User: The target is a nucleotidyltransferase domain-containing protein from Eubacteriales, possibly just one domain of it: MEFDEVILLEKIIEYIKQKYNPLSIILYGSYANGTNNLNSDFDALVISYDHEQFHDTSFVNDIQLDVFVYPASYFDGEFDCNNLY

The starting design is a 93-residue minibinder: SPSYRIYLFPGLKGKPRLVKAVRLESEEGRKALLQIFAFENGGPVAFVLLSKDVSEEEREELLEKAIEAIREVFEDEEEAEEAIRMLRELFRR

This is the structural model for those sequences.
Amino acid sequence: MEFDEVILLEKIIEYIKQKYNPLSIILYGSYANGTNNLNSDFDALVISYDHEQFHDTSFVNDIQLDVFVYPASYFDGEFDCNNLY
Amino acid sequence: SPSYRIYLFPGLKGKPRLVKAVRLESEEGRKALLQIFAFENGGPVAFVLLSKDVSEEEREELLEKAIEAIREVFEDEEEAEEAIRMLRELFRR
């Protein structure tokens, strides 16, 4: 059971890695507090180097995502993310 | 492959929204960006992005500046202190 959950998380994380080039992935909701079940959405906030703001509700391996993506650079002004790590 | 970090926030629920970004700079001109998100059912969360090649001393300086900025942004002192505690934990990694 724990192995299956780990493998599933790895697949979702790999999807996020490939699609969004993340700096940070913030897990919250049921997957973060351990109350998830087979019908739970995968909740995450993704801080991306280069992807525009987006709300990803796709399915990955039969788990529905509820993933919010934000660029690293910006609220109320621009900051040059190329000089940040 | 690019490096990234995964954070677990068990007490946060609801939809996140970027609330504020604050530009920070050390005495030597090293830059950082503090980003603060609000969640519907949880406390705000702060993240700090650092310039390349930041020394440990500059890292501590930028952390202190980020902490002061967090206290200015949050109206609720308990929320500010929780965000600060989590930020300090993240900086140690």

Where do they meet?

Reply: The binder's first strand pairs with the target strand from L23 to L27, while its other strands cover a largely hydrophobic surface including target L45, I47, F68, Y70 and F75. All structures and outcomes here come from computer prediction, not experiment. Each trial edits the binder and is compared with the baseline, the best design so far.

User: What happens with L18I and Q35L?

Reply: The pair ranks lower, so the baseline stays. Binder L18, on the second strand, rests against target Y70 and F75, and binder Q35, on the third, hydrogen-bonds to the backbone of target P71. Leucine cannot make that bond, and isoleucine branches differently, but the variant has no reliable placement to show which matters.

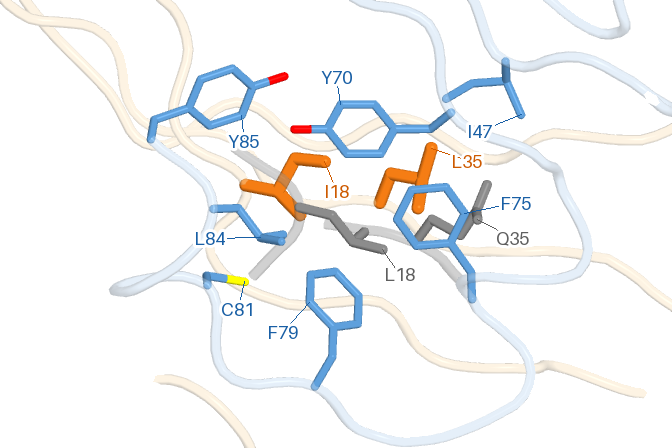
L18I and Q35L near target I47, Y70 and F75, with old side chains gray, new ones orange and target residues blue. In every panel, a dashed line is a polar contact in that particular model; a bond that most other predictions lack is treated as absent in the text.

User: How about R5V with P16Y?

Reply: They are predicted to be severely damaging. In the baseline, binder R5 pairs its backbone with target L23 and I25, and binder P16 nestles against target Y28, L45 and F68. Tyrosine may be too large for that spot, though the variant's position is too uncertain to tell.

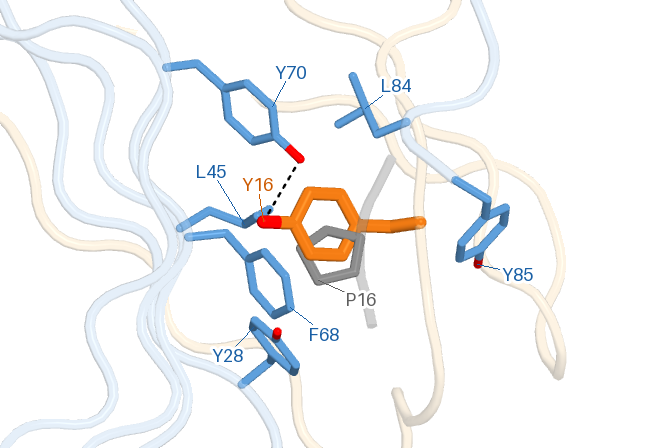
P16Y beside target Y28, L45, F68 and Y70.

User: And L12E with K52R?

Reply: This variant ranks far lower. Both sites are in binder loops: L12 makes a backbone hydrogen bond with target G29, while K52 has no lasting contact. A negative charge at position 12 may be unwelcome, but no dependable complex emerges to check.

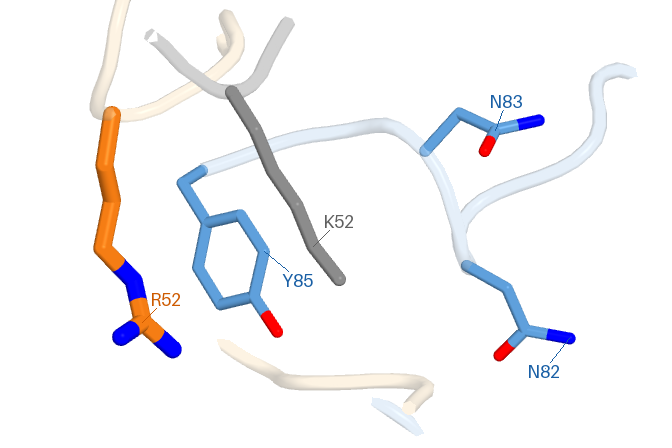
K52R near target N82, N83 and Y85, with the variant overlaid on the earlier pose.

User: What do Y4L, L18I and L50T do?

Reply: Together they are predicted to be damaging, and the docking becomes uncertain. Binder Y4 spans target I13, K17, P22, L23 and I25, a patch leucine might cover less fully. Binder L50 only grazes target N83 and Y85. L18I again alters the contact with target Y70 and F75, making it a suspect, though it is never tested alone.

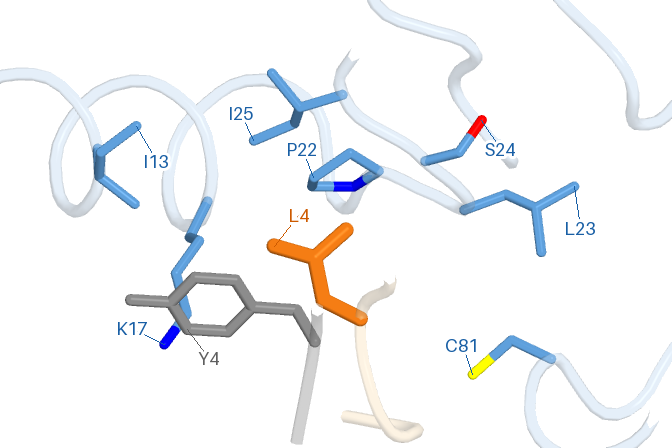
Y4L among target I13, K17, P22, L23 and I25.

User: What about S3P and Q35W?

Reply: They rank higher and enter the baseline. Binder W35 gives up glutamine's hydrogen bond to lie against target I47 and Y70, nonpolar neighbors that plausibly suit a broad ring. Binder position 3, which only brushed target P22, now makes a backbone hydrogen bond to target Y49. Elsewhere, binder L12 reaches target Y28, and binder L50 pairs its backbone with target N83. Either edit could be responsible.

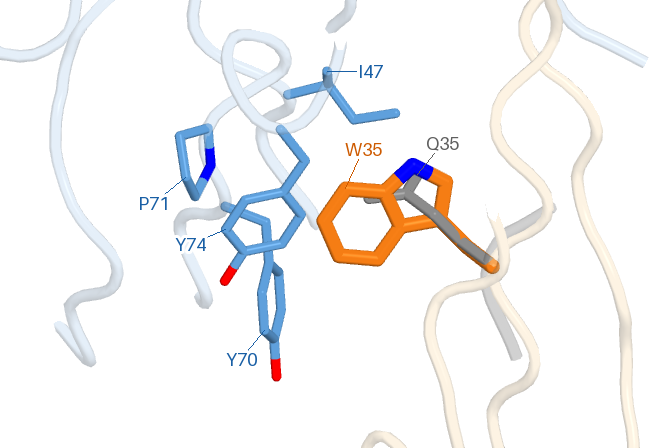
Q35W near target I47, Y70, P71 and Y74, with the old binder overlaid on the new pose.

User: How do P16K, R23E and F47M fare?

Reply: They rank far lower, with no trustworthy binding mode. Lysine puts a charge where binder P16 meets target Y28, L45 and F68, and methionine replaces the ring of binder F47 against target I26. R23E reverses a binder charge at the fringe of target Y74 and F75. Both replacements of P16 accompany steep drops, hinting that compact proline fits best, but other edits cloud both cases.

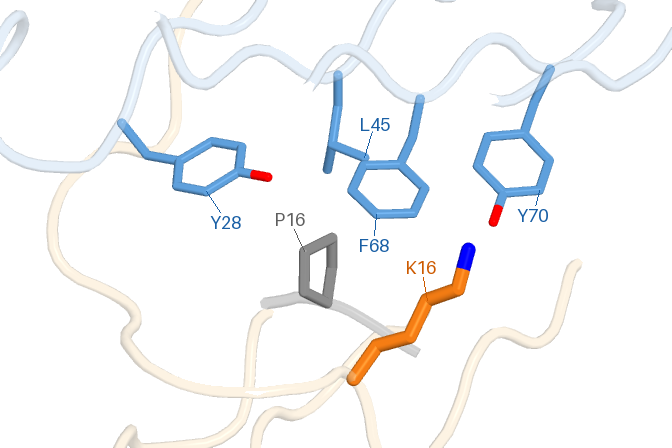
P16K near target Y28, L45 and F68, with the variant overlaid on the earlier pose.

User: And L8V, L49N and D53G?

Reply: These are predicted to be advantageous and are carried forward. On the fourth strand, binder N49 keeps leucine's contacts with target L23 and F79, loses target L84, and hydrogen-bonds to target S24. That hydroxyl partner may explain why a polar residue fits here. Binder V8 retains target L27 and adds target A32, while position 53 stays off the interface. The recent gains at binder L12 and L50 disappear.

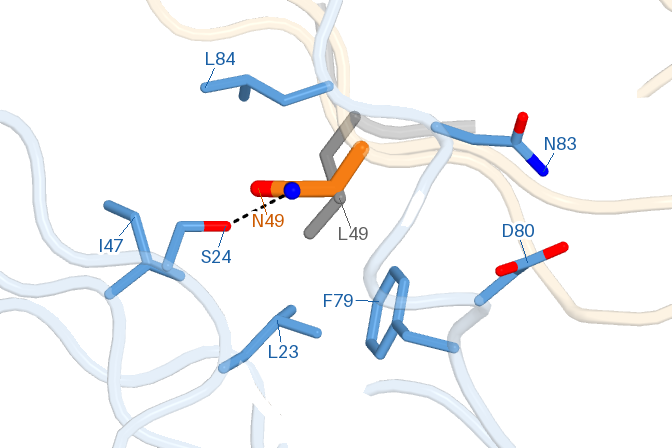
L49N beside target L23, S24, F79 and L84.

User: What comes of Y4N, L33I and K52F?

Reply: The design ranks lower. Binder N4 only skims the target patch that tyrosine covered, losing target I25. Binder F52 trades lysine's salt bridge and backbone bond with target E78 for contacts with target N83 and Y85, and binder position 33 moves from target F75 to F79. The binder also shifts, and its P3 loses the bond to target Y49. The missing ring and salt bridge are both plausible costs.

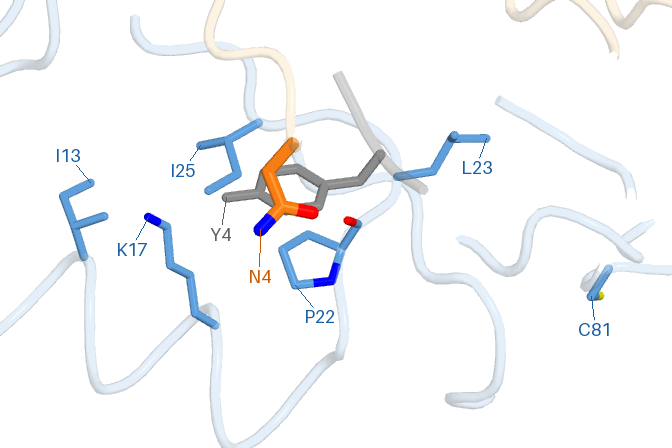
Y4N near target K17, P22, L23 and I25.

User: Suppose P3S and W35Q restore the original residues, alongside V48L?

Reply: That is predicted to be damaging. The binder repositions, and its Q35 touches target I47 and F75 but not Y70. Binder S3 keeps the backbone bond to target Y49, so that bond does not require proline, but loses target C81. Binder position 48 loses its faint contact with target N83 and Y85. This supports keeping P3 and W35, although V48L may contribute.

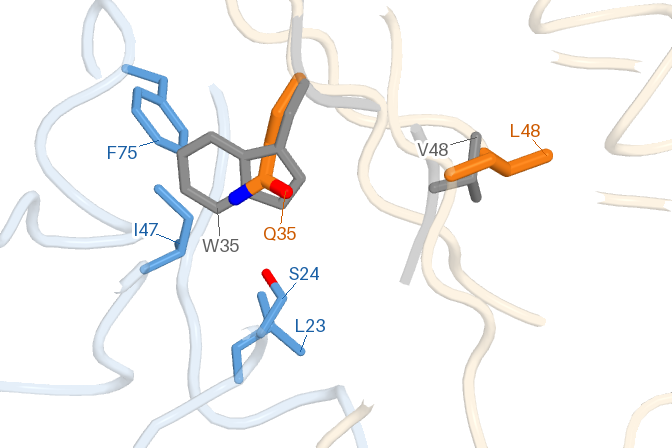
W35Q and V48L near target L23, S24, I47 and F75, with the old binder overlaid on the new pose.

User: What about P10D with A32L?

Reply: The predicted damage is large, and the contacts do not explain it. Binder position 10 touches target N33 either way, and binder position 32 has no stable target contact before or after. Losing proline's rigidity or crowding the binder's own fold could be the cause.

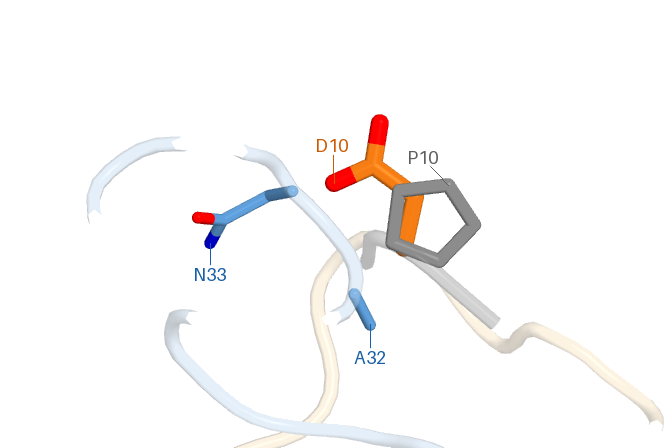
P10D beside target A32 and N33.

User: And F9A alone?

Reply: It ranks higher and joins the baseline. Binder A9 keeps the backbone pairing with target L27 but gives up the ring's contact with target I26. Binder L12 regains target Y28, while binder V8 loses target L27. Perhaps the smaller side chain lets the neighboring loop settle more comfortably.

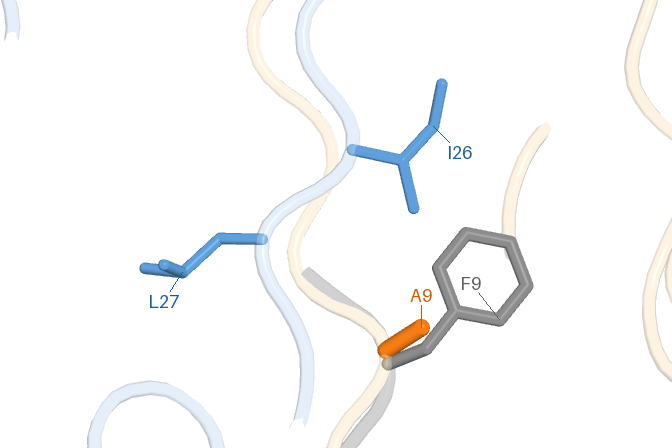
F9A beside target I26 and L27.

User: What does R5H do?

Reply: It is predicted to be damaging. Binder position 5 keeps its backbone bonds with target L23 and I25, so strand pairing does not explain the drop. Arginine's reach or charge may suit the nearby end of the target chain, around Y85, better than histidine's short ring.

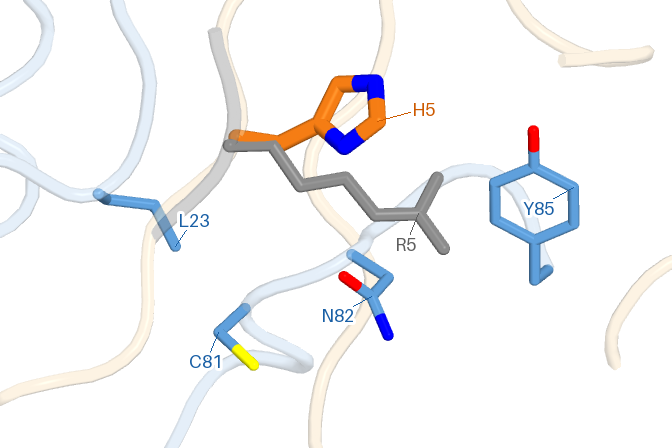
R5H near target L23, C81, N82 and Y85.

User: How about K15R, V45M and R93Q?

Reply: The trio is predicted to be advantageous and becomes part of the baseline. Binder R15 leans on target F68 as lysine did, the longer binder M45 just reaches target L45, and binder position 93 remains out of contact. Binder P10 gains target A32, binder G14 makes a backbone hydrogen bond to target Y28, and binder K52 meets target Y85. The benefit may be spread across these small adjustments.

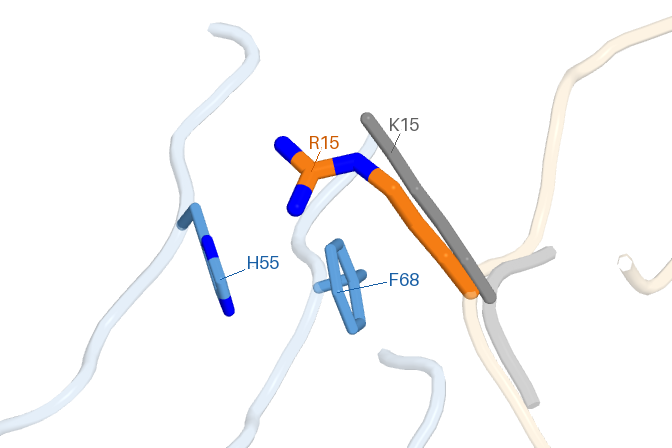
K15R near target H55 and F68.

User: And R15K with F39P?

Reply: They are predicted to be tolerated, ranking about level, so the baseline is unchanged. Binder K15 still touches target F68. Binder P39 loses the ring's contact with target Y28, but binder P16 picks it up, perhaps compensating. Other gains, including binder W35 on target Y70, come with losses, including binder G14's hydrogen bond.

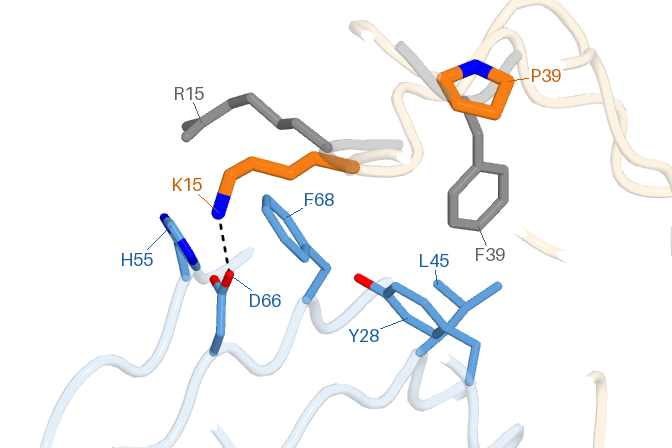
R15K and F39P near target Y28, L45 and F68.

User: What happens with Y7R, V8P and R23I?

Reply: They rank lower. Binder R7 keeps the backbone pairing and the contact with target I26, and hydrogen-bonds to target S24. Binder P8 only grazes target L27 and A32, and proline, lacking an amide hydrogen, often distorts strands. Binder I23 still touches target F75 and F79 but loses arginine's bond to the backbone of target D76. Any of the three could be costly.

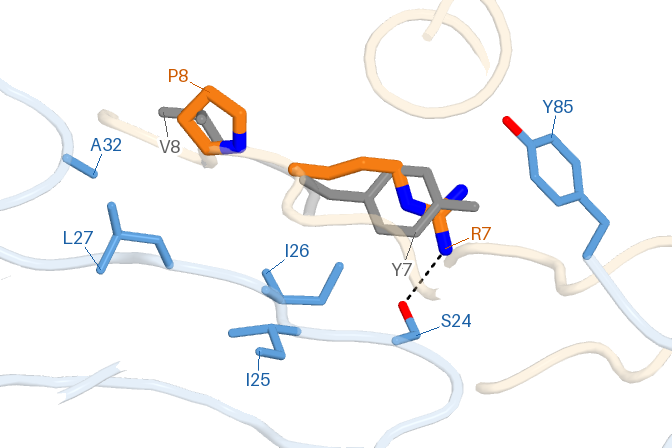
Y7R and V8P along target S24, I25, I26, L27 and A32.

User: And K13S with P44I?

Reply: This pair ranks higher and is kept. Its own contacts offer no explanation: binder position 13 still just brushes target Y28, and position 44 stays off the target. Isoleucine may steady the fourth strand better than proline. Elsewhere, binder I6 gains target L27, binder W35 gains target Y70, and binder G11 makes a backbone hydrogen bond to target N33. Binder R5 loses target Y85, and binder P10 loses target A32 and N33.

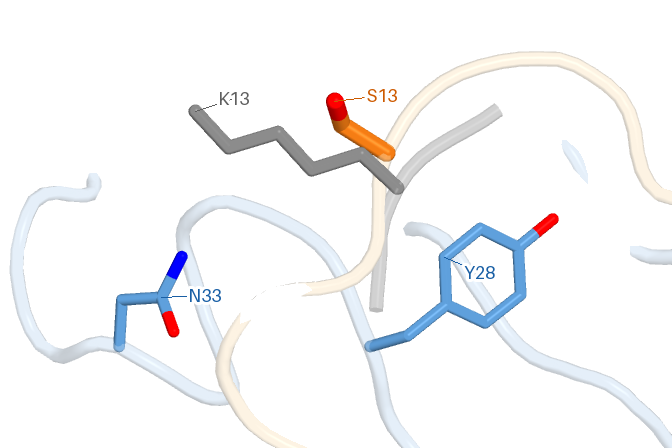
K13S near target Y28 and N33.

User: Which design is best overall?

Reply: The current baseline ranks far higher than the start, with a confidently predicted interface. It carries S3P, L8V, F9A, K13S, K15R, Q35W, P44I, V45M, L49N, D53G and R93Q: SPPYRIYVAPGLSGRPRLVKAVRLESEEGRKALLWIFAFENGGIMAFVNLSKGVSEEEREELLEKAIEAIREVFEDEEEAEEAIRMLRELFRQ

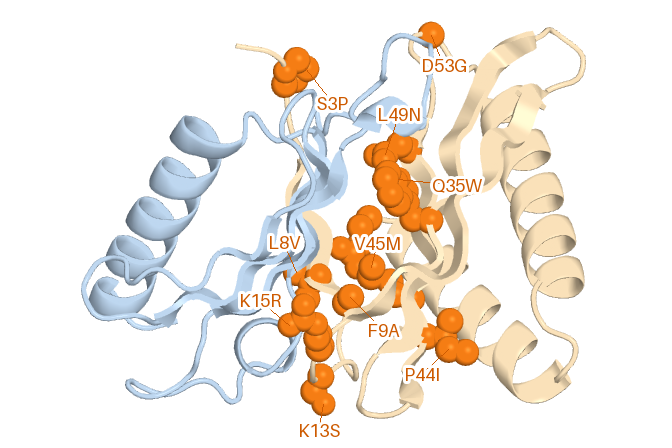
The final complex, with the target pale blue, the binder pale orange and side chains differing from the start as orange spheres.

User: What does this target want from a binder?

Reply: The predictions favor a strand whose backbone, at binder positions 5, 7 and 9, pairs with target L23, I25 and L27. Single edits favor arginine over histidine at 5 and alanine over phenylalanine at 9.

The remaining preferences are less certain, resting on combined edits and modelled contacts. Binder Y4 supplies a ring for the patch around target P22 and I25, and binder I6 a nonpolar contact with target I13 and L27. Compact P16 suits target L45 and F68, while binder L18, W35 and F37 provide hydrophobic cover around target Y70. Binder F47 and M45 cover target I26, and binder N49 offers a polar partner for target S24. Lysine or arginine appears acceptable at binder position 15.

The predictions argue against shrinking binder Y4, putting bulk or charge at 16, placing proline at 8 in the pairing strand, or adding acidic residues at 10 and 12.